# Designing an antibody against mouse lymphocyte antigen 6I

The target is mouse lymphocyte antigen 6I, a member of the Ly6 family. Its site spans several strands, a helical stretch and nearby loops, mixing hydrophobic and charged side chains.

Target sequence: ERAQGLECYQCYGVPFETSCPSFTCPYPDGFCVAQEEEFIANSQRKKVKSRSCHPFCPDEIEKKFILDPNTKMNISCCQEDLCNAAVPTGG

Starting antibody Fv: VH: QVQLVQSGAEVKKPGASVKVSCKASGYITFNLLFNWMRQAPGQGLEWMGWINMNTGKPTYADKFQGRVTFTLDTSISTAYMELSRLRSDDTAVYYCARHDILFGIGFDYWGQGTLVTVSS VL: DVVMTQSPLSLPVTLGQPASISCRSSQSLYSSKRGSALHWYLQKPGQSPQLLIYLAKFRESGVPDRFSGSGSGTDFTLKISRVEAEDVGVYYCMQGTLTSVTFGQGTKLEIK

Predicted starting complex, target first:
Amino acid sequence: ERAQGLECYQCYGVPFETSCPSFTCPYPDGFCVAQEEEFIANSQRKKVKSRSCHPFCPDEIEKKFILDPNTKMNISCCQEDLCNAAVPTGG
Amino acid sequence: QVQLVQSGAEVKKPGASVKVSCKASGYITFNLLFNWMRQAPGQGLEWMGWINMNTGKPTYADKFQGRVTFTLDTSISTAYMELSRLRSDDTAVYYCARHDILFGIGFDYWGQGTLVTVSS
Amino acid sequence: DVVMTQSPLSLPVTLGQPASISCRSSQSLYSSKRGSALHWYLQKPGQSPQLLIYLAKFRESGVPDRFSGSGSGTDFTLKISRVEAEDVGVYYCMQGTLTSVTFGQGTKLEIK
């Protein structure tokens, strides 16, 4: 149907203010992914974001199985061009 | 670029313990499992278990339950594997590898391996 | 306990010819939400294993297109359309579920 595959932003573990380039997701029926997480490196707390694409998106049950309920990580998936600019604040 | 660097080779006597480190550099996400494998000379890969970087909870393969301990120091992005009561058949190259289990991509980055030799 | 069985365990191949390696799981690895959690690795002589194929069929970045993976559920195949000298090594399949990891026994590919 599409002449070109899904377009997603792509960047890995960058500061939130970083502008991420786009790329064509190589997976048919794939998902754009937005991740935002907080971790400690060199005794400093850091907040980073990642943008990518993946052939599958984990559901809420799988997220709860893998992530501690108190984890500082947010993940969302979507299937529109360039939809992974941010993790939605749905609440 | 993600890179896993392991501690150097060890020579140990039977009955001793060994602790191997695996330091990650580059982008590290907390949804990773750090897996430990070993490979005896001329043999295949054997999974020893993992530690969840997010929760700090280890899972051990049954064969190693009671002899192996996985720990983390997230402040320096380093995972540790300690194997106790060493025997000569524990002689192997020990590998760490990361697994983004949430997205199921397999072990995309491996450490260079650490040779542990157990000899009397 | 998921058992992974590879065949053949030894695979001599003439340069430029195709090669095929089979991997069977004792239980289904398929999930409609995650696909088949079956991955293929190559360990070249003297090196750490490297990921070739993930989720049964997707090539890792930098892996030549002569490598392909197929299968679903319990039966999986890795194919090399034209074997090159750099393909020598031991190939492993691996299941990686949310509970455990199991490797196949390995298939040693050699040029004859």
């Amino acid at each position: 149907e599409r002449a070109q595959g899904l377009e997603c932003y792509q960047c890995y573990g960058v500061p939130f203010e970083t502008s991420c380039p786009s790329f064509t997701c190589p997976y048919p029926d794939g998902f754009c992914v937005a991740q935002e997480e907080e971790f400690i490196a060199n005794s400093q707390r850091k907040k980073v974001k990642s943008r990518s694409c993946h052939p599958f998106c984990p559901d809420e049950i799988e997220k709860k199985f893998i992530l501690d309920p108190n984890t500082k990580m947010n993940i969302s998936c979507c299937q529109e061009d360039l939809c992974n600019a941010a993790v939605p604040t749905g609440g | 670029q993600v890179q896993l660097v392991q501690s150097g080779a060890e020579v140990k006597k039977p009955g001793a313990s060994v602790k191997v480190s695996c330091k990650a550099s580059g982008y590290i996400t907390f949804n990773l499992l750090f897996n430990w494998m070993r490979q005896a000379p001329g043999q295949g890969l054997e999974w020893m278990g993992w530690i969840n970087m997010n929760t700090g909870k280890p899972t051990y393969a049954d064969k190693f339950q009671g002899r192996v301990t996985f720990t983390l120091d997230t402040s320096i992005s380093t995972a540790y594997m300690e194997l106790s009561r060493l025997r000569s058949d524990d002689t192997a190259v020990y590998y760490c590898a990361r697994h983004d289990i949430l997205f199921g991509i397999g072990f995309d980055y491996w450490g260079q391996g650490t040779l542990v030799t157990v000899s009397s | 306990d998921v058992v992974m069985t590879q065949s053949p365990l030894s695979l001599p191949v003439t340069l430029g010819q195709p090669a095929s390696i089979s991997c069977r799981s004792s239980q289904s690895l398929y999930s409609s939400k995650r696909g088949s959690a079956l991955h293929w690795y190559l360990q070249k002589p003297g090196q750490s294993p490297q990921l070739l194929i993930y989720l049964a069929k997707f090539r890792e970045s930098g892996v030549p297109d002569r490598f392909s993976g197929s299968g679903s559920g319990t039966d999986f195949t890795l194919k090399i359309s034209r074997v090159e000298a750099e393909d020598v090594g031991v190939y492993y399949c691996m299941q990686g579920t949310l509970t455990s990891v199991t490797f196949g026994q390995g298939t040693k590919l050699e040029i004859k």

Every statement about binding here comes from a prediction, and both structures and outcomes are computed rather than measured. HC and LC mark the antibody's heavy and light chains, and numbering is sequential along each chain. Each design is made from and compared with the current lead, initially the starting Fv.

## 1. HC Thr29 to Leu, HC Phe30 to Leu, LC Gly35 to Ile

In CDR-H1, HC Thr29 hydrogen-bonds to target Glu37 and HC Phe30 rests against target Phe39. In CDR-L1, LC Gly35 grazes target Phe56. Do these edits improve or worsen binding?

Result: They worsen predicted binding greatly and are dropped. No reliable bound arrangement emerges, so contacts cannot show which edit is responsible.

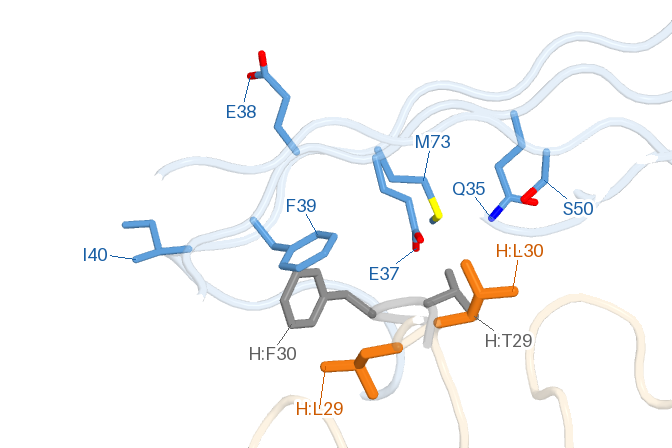
HC Phe30 to Leu and HC Thr29 to Leu near target Glu37 and Phe39, with old side chains gray, new ones orange and target residues blue. Each close-up shows one of several predicted models, with close polar atoms joined by dashes; some don't hold up in repeat predictions, and the text doesn't count them.

## 2. LC Lys33 to Pro, LC Arg34 to Asn, LC Phe58 to Tyr

LC Lys33 and LC Arg34, in CDR-L1, form salt bridges with target Asp59 and Glu62 respectively. LC Phe58, in CDR-L2, lies against target Tyr27 and Pro55. What is the call: keep, cut or indifferent?

Result: Cut; predicted binding worsens. The antibody cannot be placed with confidence. Removing two positive charges opposite an acidic patch is a plausible cause, though this design isolates no single edit.

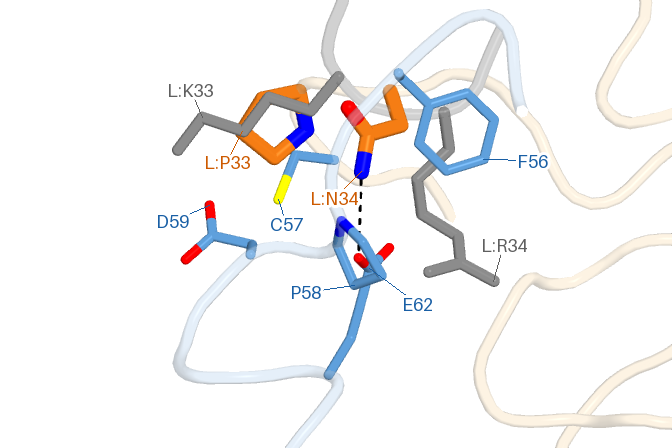
LC Arg34 to Asn and LC Lys33 to Pro near target Phe56, Asp59 and Glu62.

## 3. HC Thr29 to Leu

This edit alone removes the hydroxyl from HC Thr29, a hydrogen-bond partner of target Glu37. Is the verdict tighter, looser or the same?

Result: About the same, as modelled, so the current lead stands. The leucine only brushes target Gln35, Glu37 and Met73, suggesting that the hydrogen bond is dispensable.

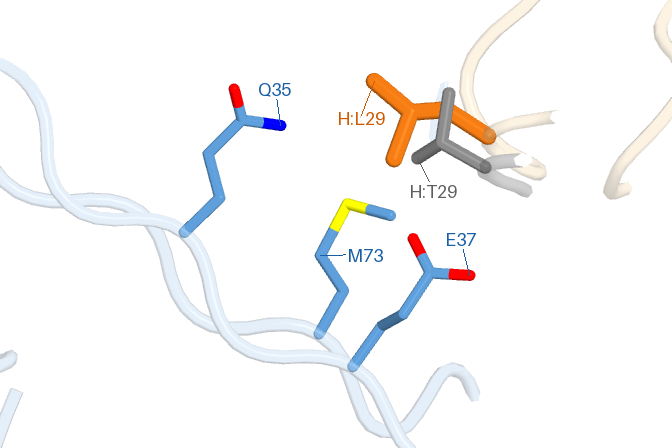
HC Thr29 to Leu beside target Gln35, Glu37 and Met73.

## 4. LC Phe58 to Tyr

Here a hydroxyl is added to the CDR-L2 ring that contacts target Tyr27 and Pro55. Is binding worse or better?

Result: Better, by prediction, and this design becomes the current lead. The tyrosine keeps both partners and shows no new hydrogen bond to the target, so the contacts do not explain the gain.

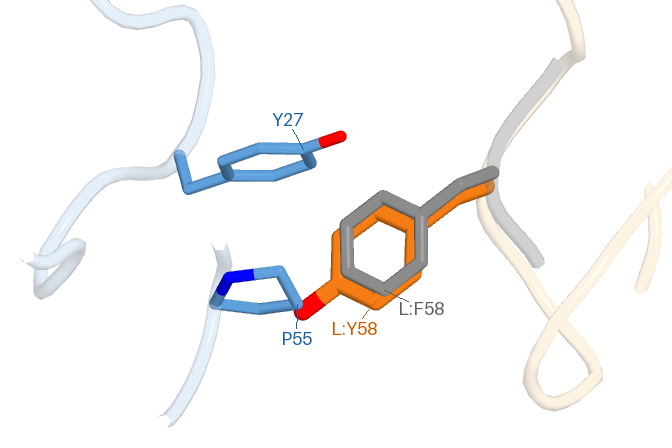
LC Phe58 to Tyr beside target Tyr27 and Pro55.

## 5. LC Tyr58 to Met

A flexible side chain replaces the ring lying against target Tyr27 and Pro55. Relative to the current lead, is this a tighter or a looser binder?

Result: Looser in the model, so LC Tyr58 stays. Methionine reaches target Tyr27 but loses Pro55. A flat ring, whether Phe or Tyr, probably spans the pair better.

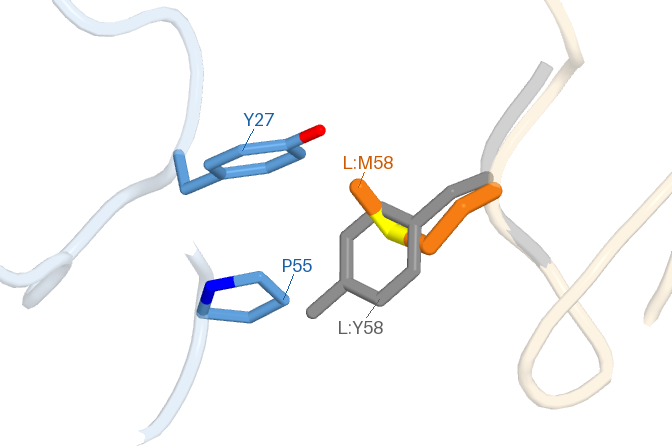
LC Tyr58 to Met beside target Tyr27 and Pro55.

## 6. LC Arg34 to Ala

LC Arg34 touches target Phe56 and Glu62, forming a salt bridge with the latter. Does binding get worse or better with alanine?

Result: Worse, the prediction says, and the arginine is retained. Alanine still meets target Phe56 but cannot pair with Glu62. The charge pairing likely matters, which may also partly account for design 2.

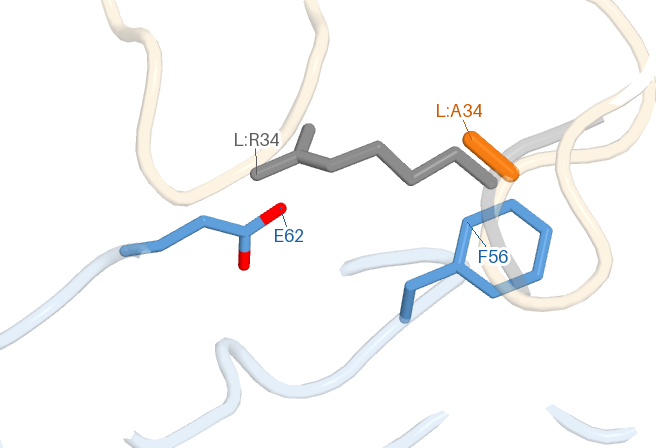
LC Arg34 to Ala with target Phe56 and Glu62.

## 7. HC Gly104 to Leu

HC Gly104, in CDR-H3, makes only glancing contact with target Phe56. Does leucine improve or worsen binding?

Result: It worsens computed binding and is discarded. The new side chain finds no consistent partner on the target. Glycine may allow a loop shape that leucine disturbs.

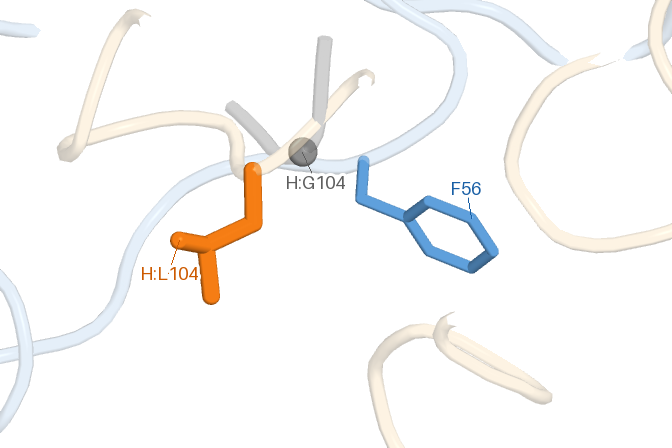
HC Gly104 to Leu near target Phe56.

## 8. HC Thr55 to Asn

HC Thr55, in CDR-H2, sits against target Asp68. What is the call on asparagine: keep, cut or indifferent?

Result: Keep; predicted binding improves slightly, making this the current lead. Asparagine also sits against target Asp68, while HC Tyr27 loses its hold on target Glu37. Neither observation explains the small gain.

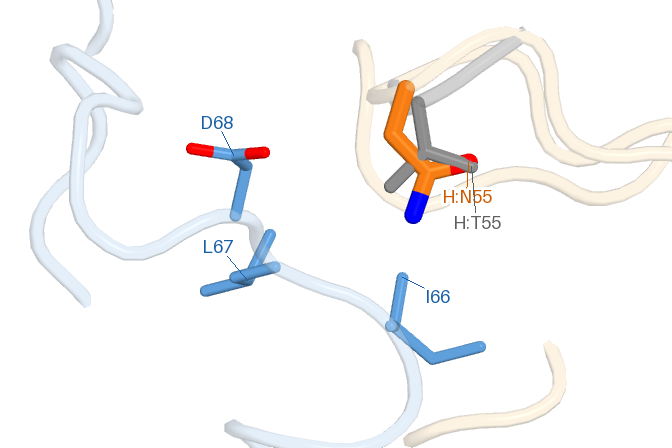
HC Thr55 to Asn beside target Ile66, Leu67 and Asp68.

## 9. HC Phe30 to Ala

HC Phe30 leans on target Phe39, and its backbone hydrogen-bonds to target Glu37. With alanine, is the verdict tighter, looser or the same?

Result: Looser, as computed, and the edit is dropped. The backbone bond survives but contact with target Phe39 disappears, suggesting that hydrophobic bulk is useful here.

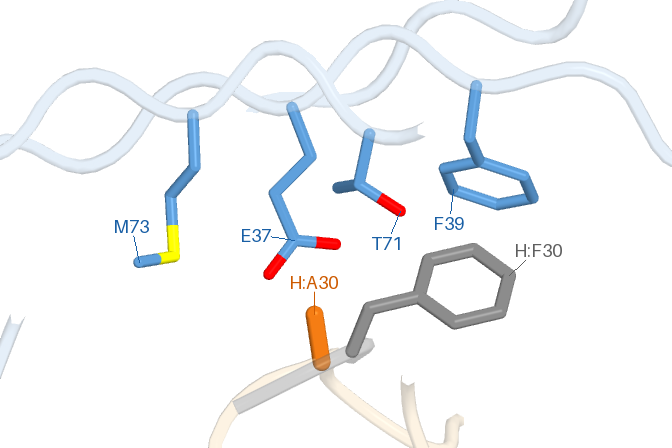
HC Phe30 to Ala with target Glu37, Phe39, Thr71 and Met73.

## 10. HC Asn31 to Ser

HC Asn31, in CDR-H1, contacts target Met73. Is binding worse or better with the smaller serine?

Result: Neither; predicted binding is essentially unchanged, and the current lead stays. Serine skims target Ile66, Leu67 and Met73. Neighboring HC Phe30 gains contact with target Glu37, Thr71 and Met73, which may compensate.

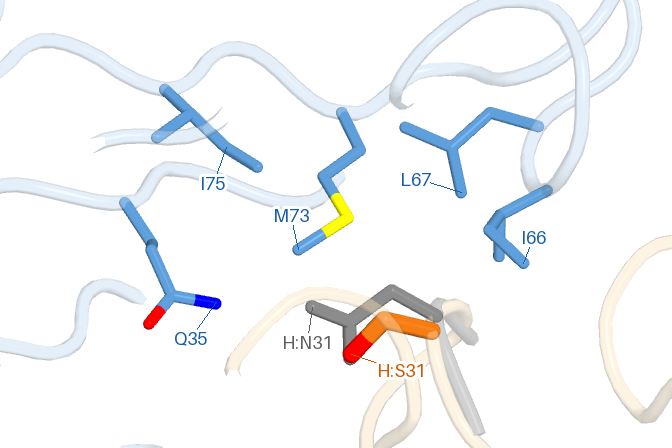
HC Asn31 to Ser near target Ile66, Leu67 and Met73.

## 11. LC Tyr54 to Phe

The framework residue LC Tyr54 hydrogen-bonds to target Tyr27. Relative to the current lead, is a design without its hydroxyl tighter or looser?

Result: Neither; expected affinity roughly matches, and the edit is not adopted. Phenylalanine settles against target Tyr27 and Pro55, so ring packing may offset the missing bond.

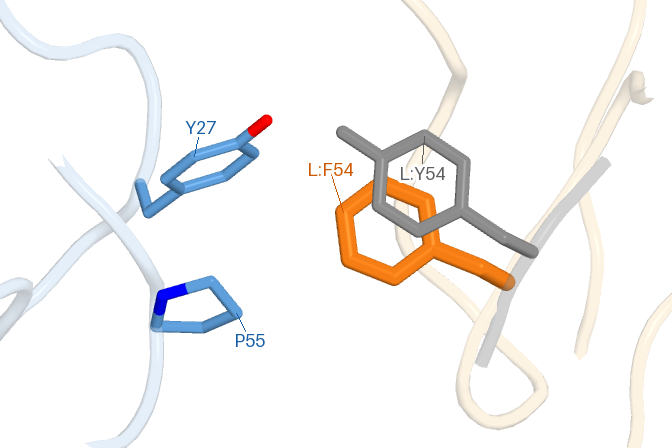
LC Tyr54 to Phe beside target Tyr27 and Pro55.

## 12. HC Phe30 to Leu, HC Leu33 to Ala, HC Asn54 to Gly

In CDR-H1, HC Phe30 contacts target Glu37 and Phe39, and HC Leu33 touches target Ile66. In CDR-H2, HC Asn54 lies against target Leu67 and Thr71, hydrogen-bonding to Thr71 and the Asp68 backbone. Does binding get worse or better with all three made smaller?

Result: Slightly better, by prediction, and all three edits enter the current lead. HC Leu30 keeps the backbone bond to target Glu37 and reaches Phe39, Thr71 and Met73. HC Ala33 has no lasting target contact, and HC Gly54 bonds to target Thr71 through its own backbone. Nearby, HC Asn31 gains a hydrogen bond to target Gln35, and HC Asn55 gains one to the target's Ile66 backbone. The two loops may fit more closely, but no single edit can be credited.

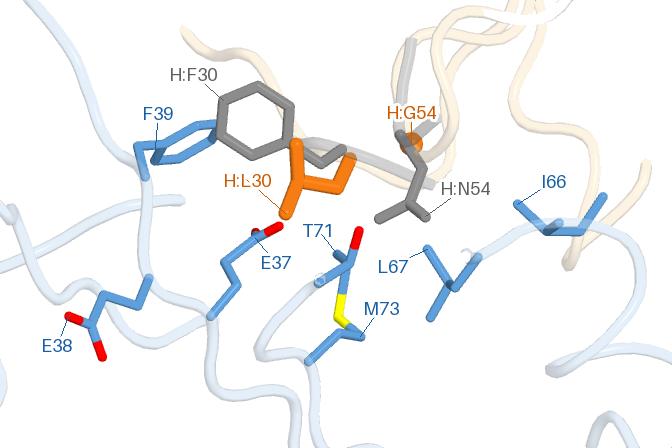
HC Phe30 to Leu and HC Asn54 to Gly among target Glu37, Phe39, Leu67, Thr71 and Met73.

## 13. HC Thr29 to Leu, HC Leu30 to Ala, LC Gly35 to Ile

HC Thr29 now hydrogen-bonds to target Gln35 and Glu37, and HC Leu30 nestles among target Phe39, Thr71 and Met73. LC Gly35 has no consistent target partner. Do these edits improve or worsen binding?

Result: They worsen modelled binding greatly, and none is kept. As in design 1, no dependable complex emerges. Both designs contain HC Leu29 and LC Ile35, and the former is neutral alone in design 3.

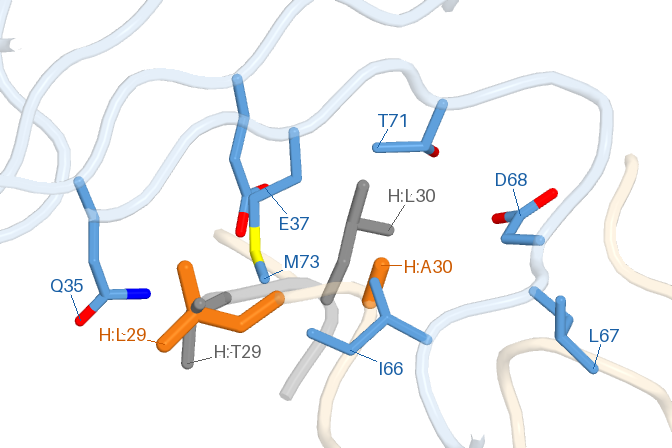
HC Leu30 to Ala and HC Thr29 to Leu near target Gln35, Glu37, Thr71 and Met73.

## 14. LC Gly35 to Ile

On its own, this edit puts a branched side chain at a CDR-L1 position that does not steadily touch the target. Is the call keep, cut or indifferent?

Result: Cut; computed binding worsens. Isoleucine gains contact with target Pro55 and Phe56, but HC Phe103 loses target Phe56 and HC Leu30 loses target Phe39. The added bulk may displace more useful packing.

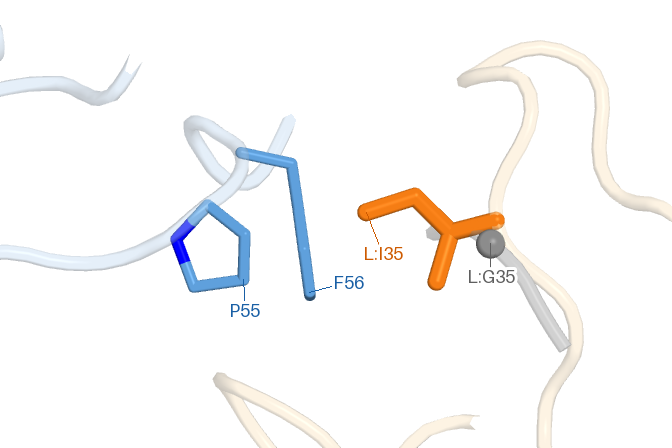
LC Gly35 to Ile beside target Pro55 and Phe56.

## 15. HC Leu30 to Ala

This edit shortens the side chain that meets target Phe39, Thr71 and Met73. Is the verdict tighter, looser or the same?

Result: Looser in the prediction, so leucine stays. Only the backbone bond to target Glu37 remains, again pointing to a need for hydrophobic bulk. This edit and LC Gly35 to Ile probably both contribute to the larger loss in design 13.

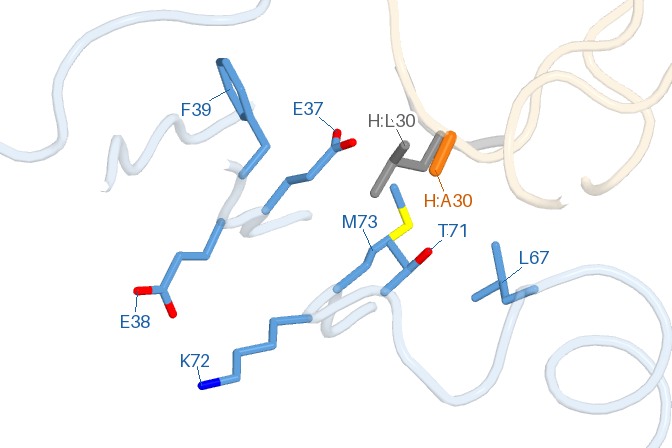
HC Leu30 to Ala with target Glu37, Phe39, Thr71 and Met73.

## 16. HC Tyr27 to Phe

HC Tyr27, in CDR-H1, rests on target Tyr12 and Gly13 and hydrogen-bonds to target Ser50. Is binding worse or better with phenylalanine?

Result: Neither; predicted binding is about level, and the current lead stands. The ring still covers target Tyr12 and Gly13, so the bond to Ser50 appears to add little.

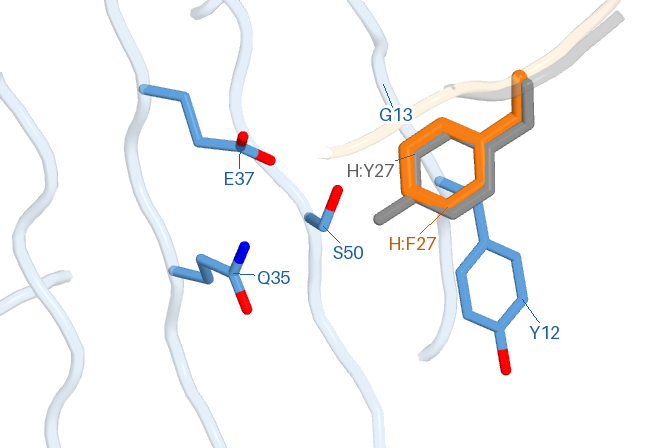
HC Tyr27 to Phe near target Tyr12, Gly13 and Ser50.

## The overall best design

Design 12 is the best, carrying LC Phe58 to Tyr, HC Thr55 to Asn, HC Phe30 to Leu, HC Leu33 to Ala and HC Asn54 to Gly. Its predicted binding is far better than that of the starting Fv, with moderate confidence in the modelled interface.

Final sequence: VH: QVQLVQSGAEVKKPGASVKVSCKASGYITLNLAFNWMRQAPGQGLEWMGWINMGNGKPTYADKFQGRVTFTLDTSISTAYMELSRLRSDDTAVYYCARHDILFGIGFDYWGQGTLVTVSS VL: DVVMTQSPLSLPVTLGQPASISCRSSQSLYSSKRGSALHWYLQKPGQSPQLLIYLAKYRESGVPDRFSGSGSGTDFTLKISRVEAEDVGVYYCMQGTLTSVTFGQGTKLEIK

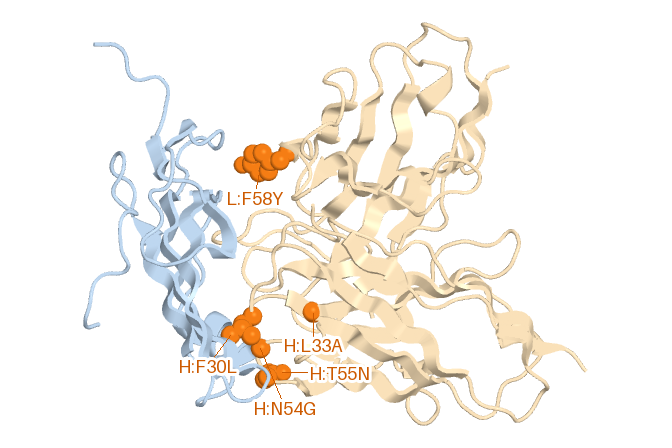
The whole final complex, with the target pale blue, the binder pale orange and side chains that differ from the start as orange spheres.

## What this target wants from a binder

The predictions favor a sizeable hydrophobic side chain, Leu or Phe, at HC position 30 against target Phe39. They favor an aromatic ring at LC position 58 across target Tyr27 and Pro55, with Tyr the best of those tried. They also favor positive charge facing target Asp59 and Glu62, with direct support for LC Arg34; LC Lys33 is only edited in combination. Asn has a slight edge over Thr at HC position 55.

In the model, HC Ile101, Leu102 and Phe103 supply further hydrophobic packing around target Val33, Phe56, Pro58 and Ile66, though no edit tests them. The hydroxyl groups of HC Tyr27, HC Thr29 and LC Tyr54 each appear optional, and HC position 31 tolerates Ser.

The predictions argue against alanine at HC position 30 or LC position 34, methionine at LC position 58, and bulky replacements for HC Gly104 or LC Gly35, even when the larger side chain makes new contacts of its own.